# Minibinder substitutions against a Chloroflexota GIY-YIG nuclease family protein

The target is a GIY-YIG nuclease family protein from Chloroflexota.

Target sequence: MSEYFCYIIECADGTLYTGITNDPGRRLREHELGRGARYTRSRRPLHLAYVEEQPNLKSAMARERAIKALSRERKLALISTQPMGEPAKIVSEETDDRISQNRMDR

Starting minibinder sequence: ERSIKLHKLLYDAMVQLLTSKQSKMITLIQMDRVINRFKRLLDAAKTEADREELTEVIRLFKFYKSEYEKAPSAKEVLKIVDKEFAKQKAKA

Folding the sequences together gives this model.
Amino acid sequence: MSEYFCYIIECADGTLYTGITNDPGRRLREHELGRGARYTRSRRPLHLAYVEEQPNLKSAMARERAIKALSRERKLALISTQPMGEPAKIVSEETDDRISQNRMDR
Amino acid sequence: ERSIKLHKLLYDAMVQLLTSKQSKMITLIQMDRVINRFKRLLDAAKTEADREELTEVIRLFKFYKSEYEKAPSAKEVLKIVDKEFAKQKAKA
């Protein structure tokens, strides 16, 4: 049974914020209300991009440090392992052949 | 066929979430994350047809989440998901 979670938030400016919590729903709500962190307060709206369980605080802290050390590209790769992890891919790829987009040239 | 692609994305996400070894709590959080991803796609949709289909997909996902919240097991929700996807395939 997990007591802790590591998460990544996608900020409005496209940057990624990593954190840990014992209650992801409450924590995301705090971030959206501007009560989470200085970094995310000025970069709303926010989207939860990644979440994983950790068995205890010590492992969550170690995992948080590991995720923070990843490059942006590697964080995006981690995010893509989750269902619907890639942003906007569905709109650009799944619809190109069958519906018009502003930039479709078919 | 286009409607089946969005319904397949819903289906694949649900199967992955409901067959994971993760706790019910993180599974529900993941369902909310995916619902919000579909809402972002809806906000970016360029056609009325896309908006209608995404609205239906979001409605179905929320319905499955509600069933999972009440569920005796993930397998019971999977039966519902499988039946609904088969209906969508038959329409395509």

All structures here are predicted, and every change in binding is computed from them rather than measured.

## Trial 1: I26L

With I26L, the binder ends up with better predicted binding than the starting design. Position 26, in the binder's second helix, lies against target F5 and the strand residues V51, E52 and E53, and leucine keeps all of isoleucine's partners. Elsewhere, binder I29 gains contact with target F5, while binder R37 loses a hydrogen bond to the backbone of target E86. Moving the side chain's branch point outward may let the helix settle more comfortably. I26L is carried forward.

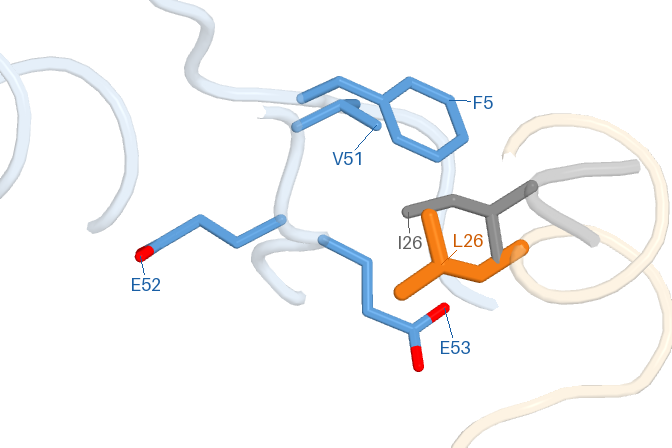
I26L with target F5, V51, E52 and E53, showing the old side chain in gray, the new one in orange and target residues in blue. Here and below, any dashes link polar atoms that lie close in one sampled model; the text follows the consensus of the predictions, so the two can differ.

## Trial 2: I29L/R33I

The predicted effect of I29L/R33I on affinity is beneficial. In the second helix, L29 keeps isoleucine's contacts with target F5 and P24 and adds L48 and V51. I33 gives up arginine's hydrogen bonds to the backbone of target A49 and P83, but still lies against L48 and A49 and now reaches Y50 and Q82.

The binder shifts: its Q30 moves from target V51 to P83, its N36 meets target H47, and its R37 bonds to the backbone of target I79. Broader nonpolar packing plausibly outweighs the lost hydrogen bonds, though neither substitution can be credited alone. Both join the running best.

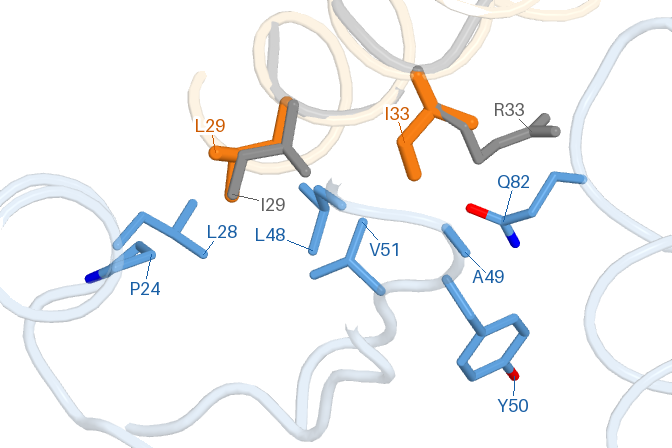
I29L/R33I with target P24, L48, A49, Y50, V51 and Q82, the old binder superimposed on the new pose.

## Trial 3: R37Y

R37Y pushes predicted binding downward. From the second helix, R37 hydrogen bonds to the backbone of target I79, P83 and G85 and rests against M84 and P87. Tyrosine touches target M84 and I90 but makes none of those bonds. The pose shifts, separating binder F38 from target M84 and binder L41 from target P87. An aromatic ring seems a poor replacement for a group that can donate hydrogen bonds in several directions, and R37 stays.

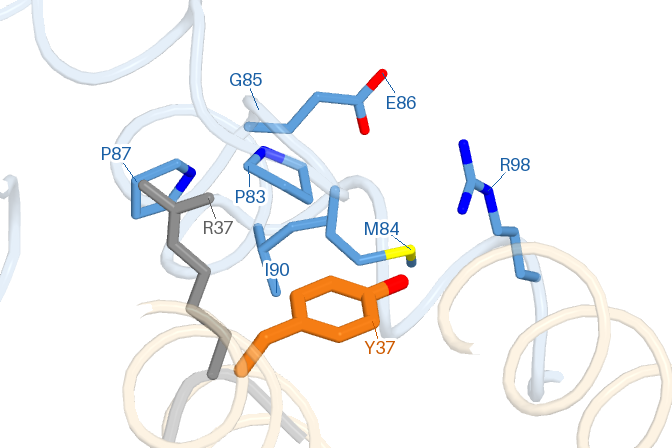
R37Y with target P83, M84, G85, P87 and I90.

## Trial 4: L17N

Once L17N is made, the binder is expected to grip the target far more loosely than the running best does. Both side chains reach target P83 from the first helix, but in the variant binder V34 loses its contact with that proline and binder R37 loses its bond to the proline's backbone. Leucine probably helps maintain a nonpolar enclosure there that a polar amide cannot. L17 is kept.

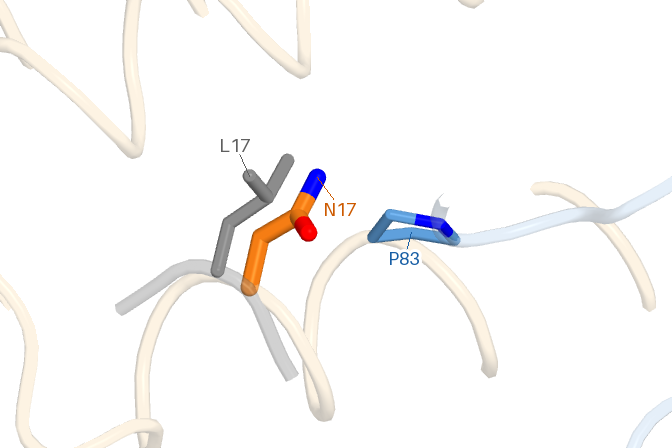
L17N beside target P83.

## Trial 5: S23H

As for S23H, the binder ends up binding worse in the prediction. S23, in the loop before the second helix, hydrogen bonds to target E53 through both its backbone and its hydroxyl. Histidine only grazes target E3 and E53, and binder L26 loses contact with target E52. The ring may be too bulky to let the loop approach the carboxylate closely, so serine stays.

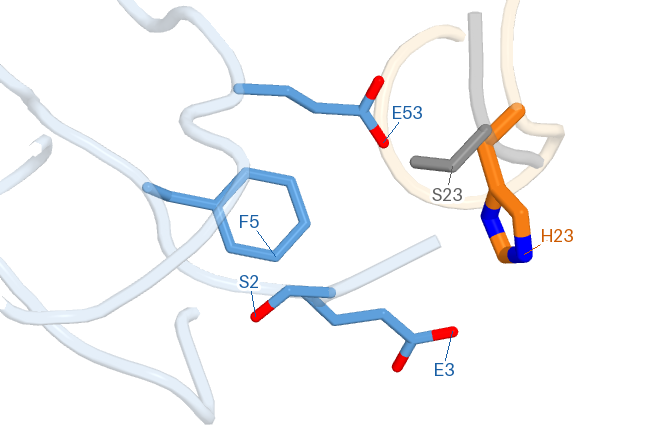
S23H with target S2, E3, F5 and E53.

## Trial 6: S23Y/V34W

The computed effect of S23Y/V34W on affinity is strongly detrimental. In the running best, S23 bonds to target E53, and V34 in the second helix sits against target P83 and M84. The variant cannot be placed reliably on the target, so its contacts are unknown. Either large aromatic could crowd its site, but the trial does not separate them. Neither is kept.

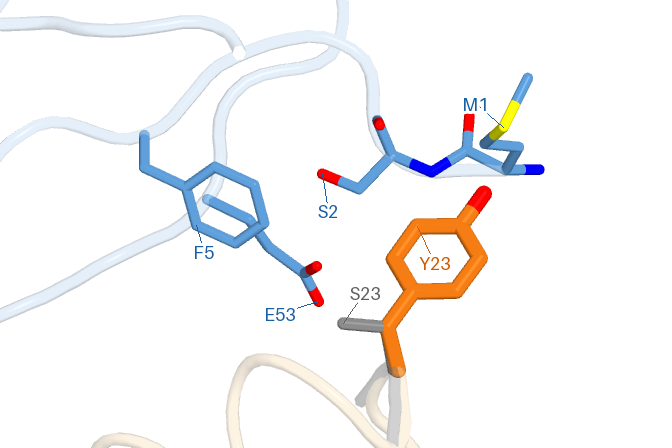
S23Y with target M1, S2, F5 and E53, the variant superimposed on the earlier design's pose.

## Trial 7: S23D

S23D pushes predicted binding sharply downward. No trustworthy bound arrangement emerges, so any explanation rests on chemistry. Aspartate removes the hydroxyl that bonds to target E53 and would put a negative charge beside that glutamate, making repulsion a likely cause. The running best is unchanged.

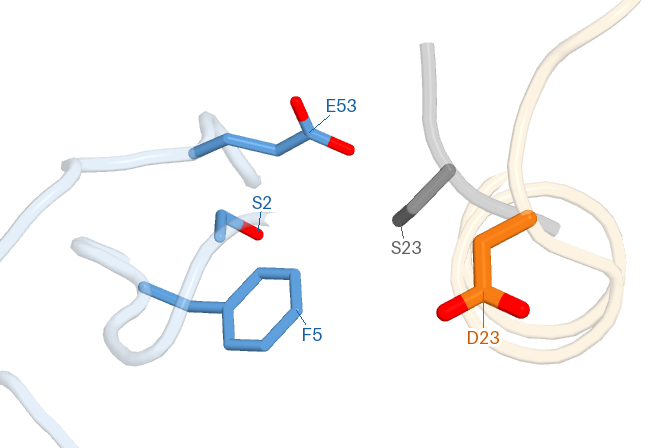
S23D with target S2, F5 and E53.

## Trial 8: S23K

Once S23K is made, the modelled grip is looser than that of the running best. Lysine forms a salt bridge with target E3, but serine's hydrogen bonds to target E53 disappear. Binder L26 also loses target E52 and E53, and binder L29 loses target F5. A favorable charge pair apparently cannot make up for the close fit that serine allows, and S23 remains.

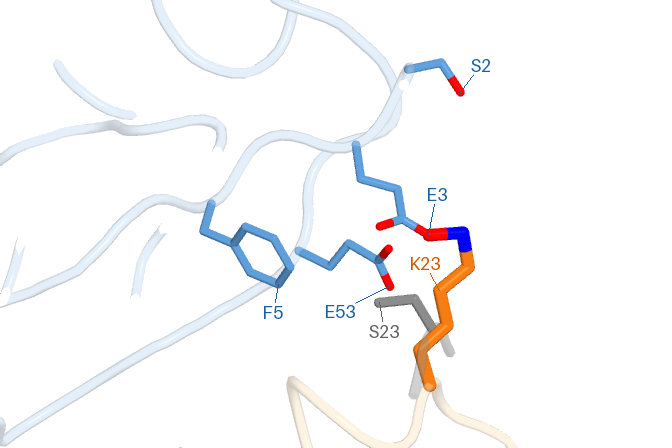
S23K with target S2, E3, F5 and E53.

## Trial 9: R37S

With R37S, the binder ends up with weaker predicted binding. Serine retains a hydrogen bond to the backbone of target G85 and contact with P87, but lacks arginine's links to I79, P83 and M84. As the pose shifts, binder N36 leaves target H47 and binder L41 leaves target V91. Serine appears too short to span this stretch of backbone, so it is not adopted.

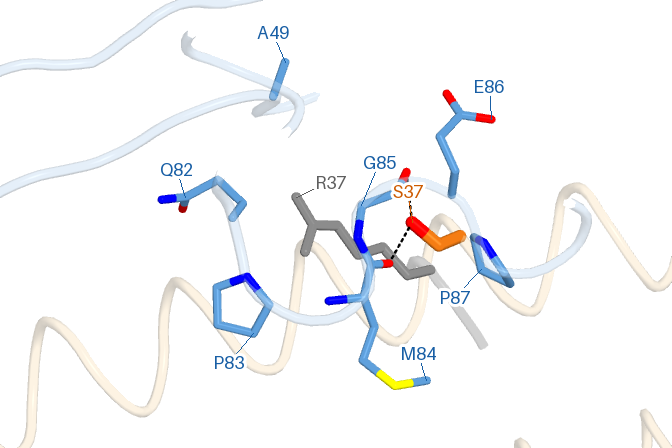
R37S with target Q82, P83, M84, G85, E86 and P87.

## Trial 10: I33W

The expected effect of I33W on affinity is severely detrimental. Isoleucine fits against target L48, A49, Y50 and Q82, whereas the tryptophan variant has no dependable placement. The indole may be too large to fit between the binder's helix and the target's strand. I33 stays.

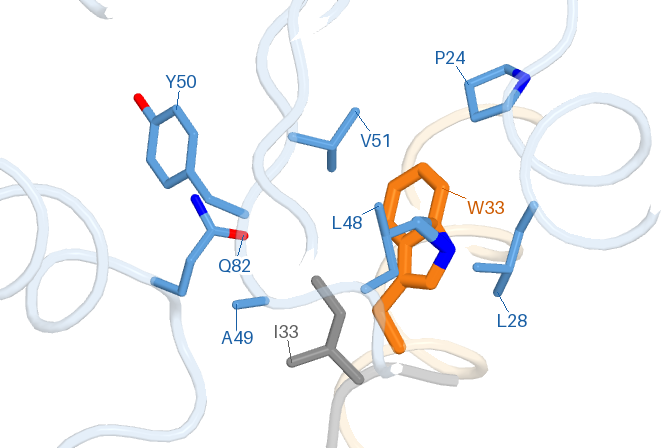
I33W with target P24, L28, L48, A49, Y50 and Q82.

## Trial 11: I33A

I33A drives computed binding far downward. Again the complex is too uncertain to yield contacts, but a methyl group is unlikely to cover the surface that isoleucine meets on target L48, A49, Y50 and Q82. Together with tryptophan, this suggests a site that needs filling yet has limited room. Isoleucine is retained.

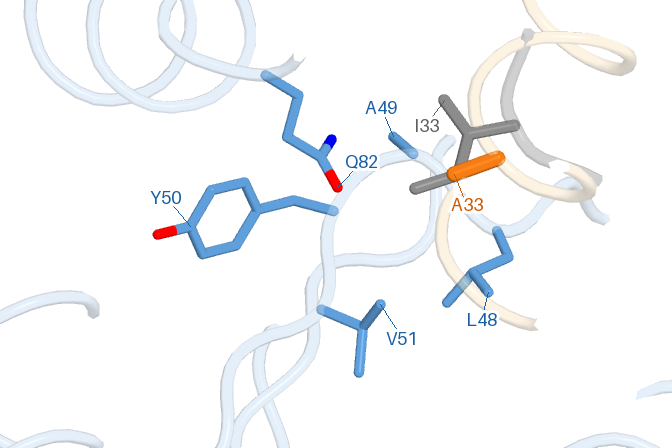
I33A with target L48, A49, Y50, V51 and Q82.

## Trial 12: L26V/F38Y

Once L26V/F38Y is made, the binder is predicted to hold the target much more loosely than the running best does. V26 keeps target F5 and E53 but no longer reaches V51 or E52. Farther along the second helix, Y38 contacts target P87 where phenylalanine contacts M84. In the shifted pose, binder L29 loses target F5, and binder Q30 and V34 lose target P83. The shorter side chain, the added hydroxyl or both could be responsible, and neither substitution is kept.

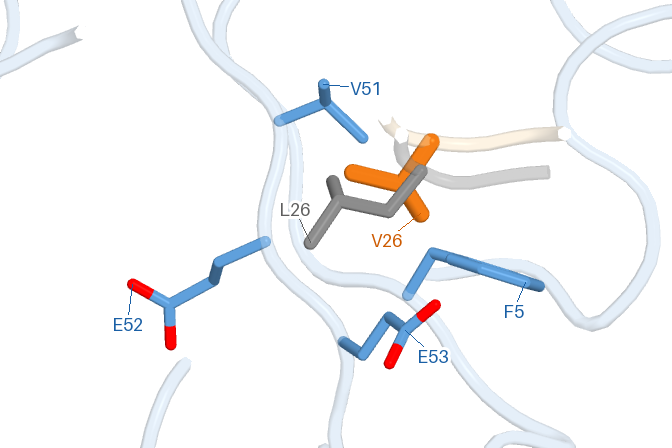
L26V with target F5, V51, E52 and E53.

## Trial 13: L6Y

As for L6Y, the binder ends up binding better in the prediction. Leucine, in the first helix, only brushes target V91, while tyrosine rests against it. Binder R37 also exchanges its bond to the backbone of target G85 for one to M84 and loses contact with P87. The longer side chain plausibly closes a gap to the target helix carrying V91. L6Y joins I26L/I29L/R33I in the running best.

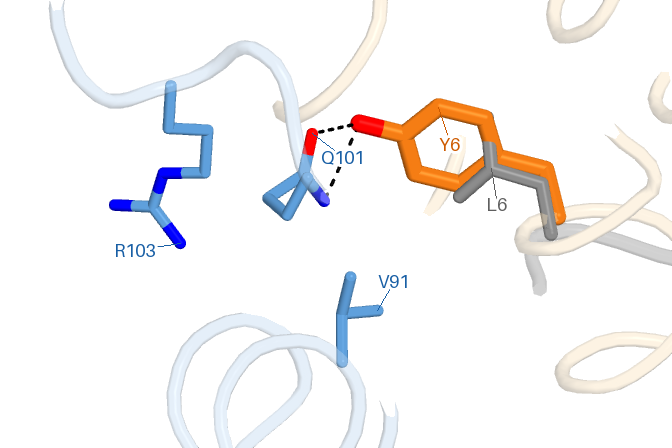
L6Y with target V91, Q101 and R103, the old binder superimposed on the new pose.

## Trial 14: R40S

Essentially no effect on affinity is expected from R40S. Arginine, in the second helix, forms a salt bridge with target E10, while serine makes no lasting contact with the target. The bridge seems to contribute little, as is common when water competes for both charges. The running best keeps R40.

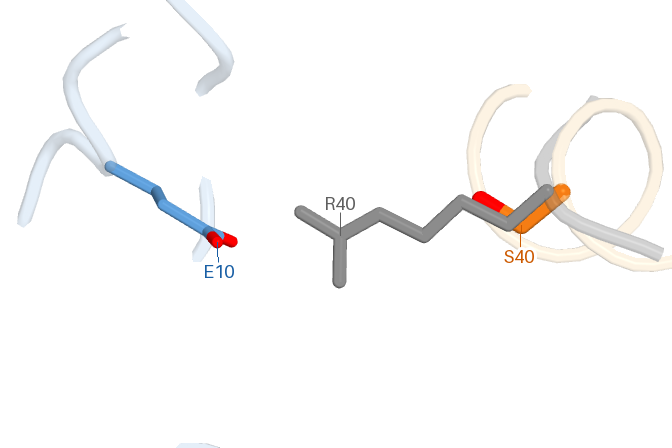
R40S with target E10.

## Trial 15: Q16V

Q16V pushes modelled binding downward. Glutamine and valine both touch target P83 from the first helix, so the contacts do not explain the result. One possibility is that valine, which branches close to the backbone, suits the helix less well. Q16 stays.

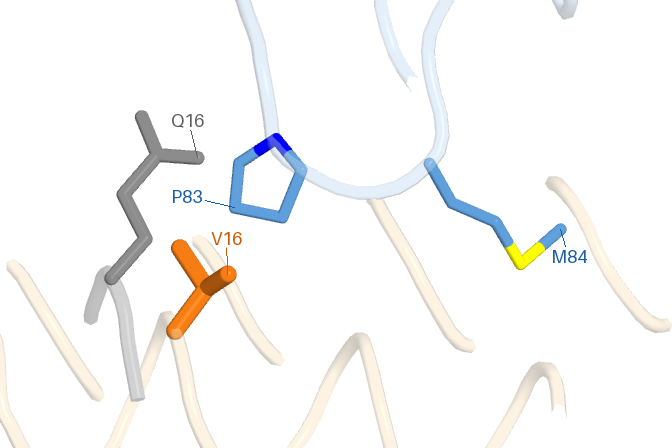
Q16V with target P83 and M84.

## Trial 16: L9F

Once L9F is made, the predicted grip is far looser than that of the running best. L9, in the first helix, lies against target M84 and I90. Phenylalanine keeps I90 but trades M84 for E93, and binder R37 loses its bond to the backbone of target M84. The rigid ring may fit poorly beside the methionine and disturb its neighbors. Leucine is kept.

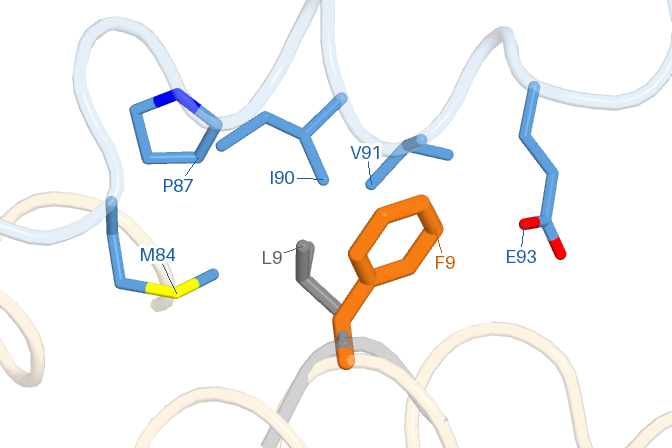
L9F with target M84, P87, I90, V91 and E93.

## Trial 17: R37K/F38K

With R37K/F38K, the binder ends up with much weaker computed binding. In the running best, R37 bonds to the backbone of target I79, Q82, P83 and M84, and binder F38 covers the M84 side chain. The lysines merely skim this region. The pose shifts, and binder Y6, L9 and L29 lose target V91, I90 and L48, respectively. Positive charge alone appears insufficient here, although the loss cannot be apportioned between the substitutions. Both are dropped.

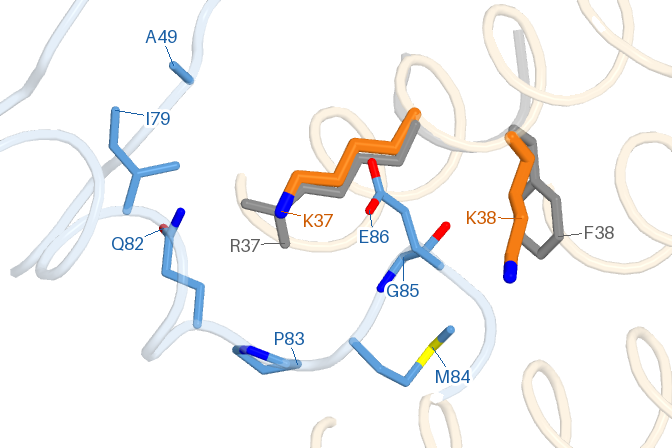
R37K/F38K with target I79, Q82, P83, M84 and G85.

## Trial 18: Q16E

No appreciable effect on affinity is predicted for Q16E. Glutamate rests against target P83 as glutamine does. Alongside the valine result, this suggests that shape or helix preference matters more than charge at this position. The running best retains Q16.

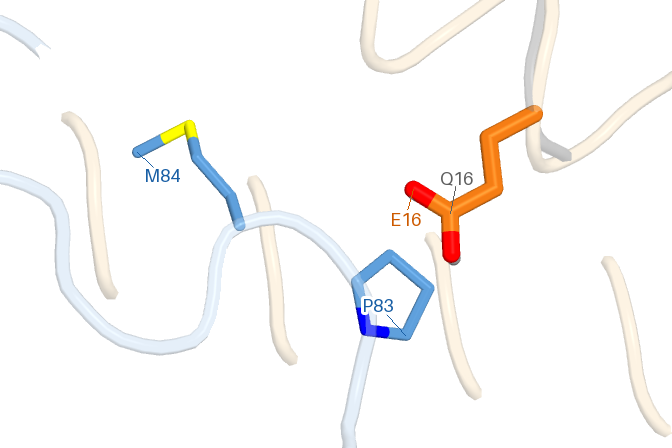
Q16E with target P83 and M84.

## Trial 19: R37E

R37E pushes predicted binding steeply downward. Glutamate loses all of arginine's bonds to the target backbone and makes only glancing contact with M84. The binder shifts, with its L9 moving from target I90 to P87, its I33 losing target Q82 and its L41 losing target P87. A carboxylate cannot donate hydrogen bonds to backbone carbonyls and probably repels them, which may explain a larger loss than with tyrosine or serine. R37 stays.

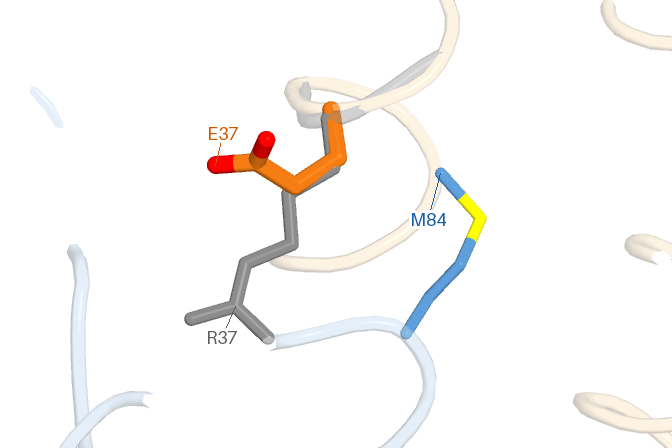
R37E with target M84, the old binder superimposed on the new pose.

## Final design: L6Y/I26L/I29L/R33I

The best design overall comes from trial 13 and carries L6Y/I26L/I29L/R33I. It is predicted to bind far better than the starting design, and its interface is modelled with confidence.

Final sequence: ERSIKYHKLLYDAMVQLLTSKQSKMLTLLQMDIVINRFKRLLDAAKTEADREELTEVIRLFKFYKSEYEKAPSAKEVLKIVDKEFAKQKAKA

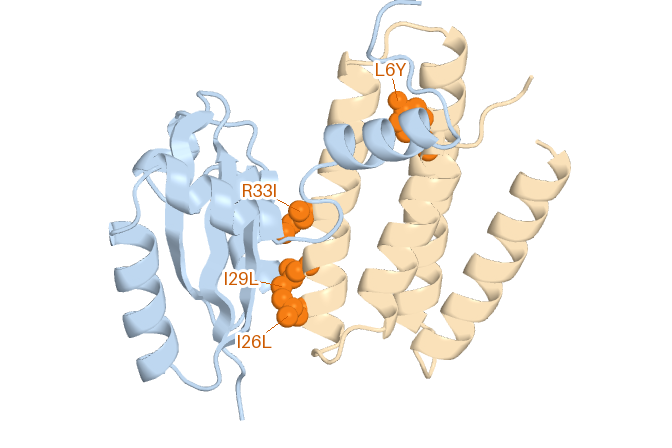
The whole final complex, with the target in pale blue, the binder in pale orange and the side chains that differ from the start as orange spheres.

## What this target wants from a binder

The predictions favor medium-sized aliphatic side chains along the binder's second helix, facing target F5, P24 and the strand from L48 to E53. Leucine is preferred at binder position 26, and L29 with I33 is favored as a pair. At position 33, both alanine and tryptophan are strongly disfavored.

Around target P83 and M84, the favored arrangement has binder R37 bonding to the backbone, with binder L9, L17, V34 and F38 providing nonpolar cover. The evidence for V34 and F38 is less direct, since neither is changed alone. Toward the ends of the interface, the predictions favor a small hydrogen bond donor, binder S23, against target E53, and the longer reach of binder Y6 against target V91.

The substitutions to avoid are bulky or charged residues at binder position 23, replacements for R37 (especially an acidic one), asparagine at 17, phenylalanine at 9 and valine at 16. Q16E and R40S each leave predicted binding about the same, making them the best-supported options for adjusting the binder's charge.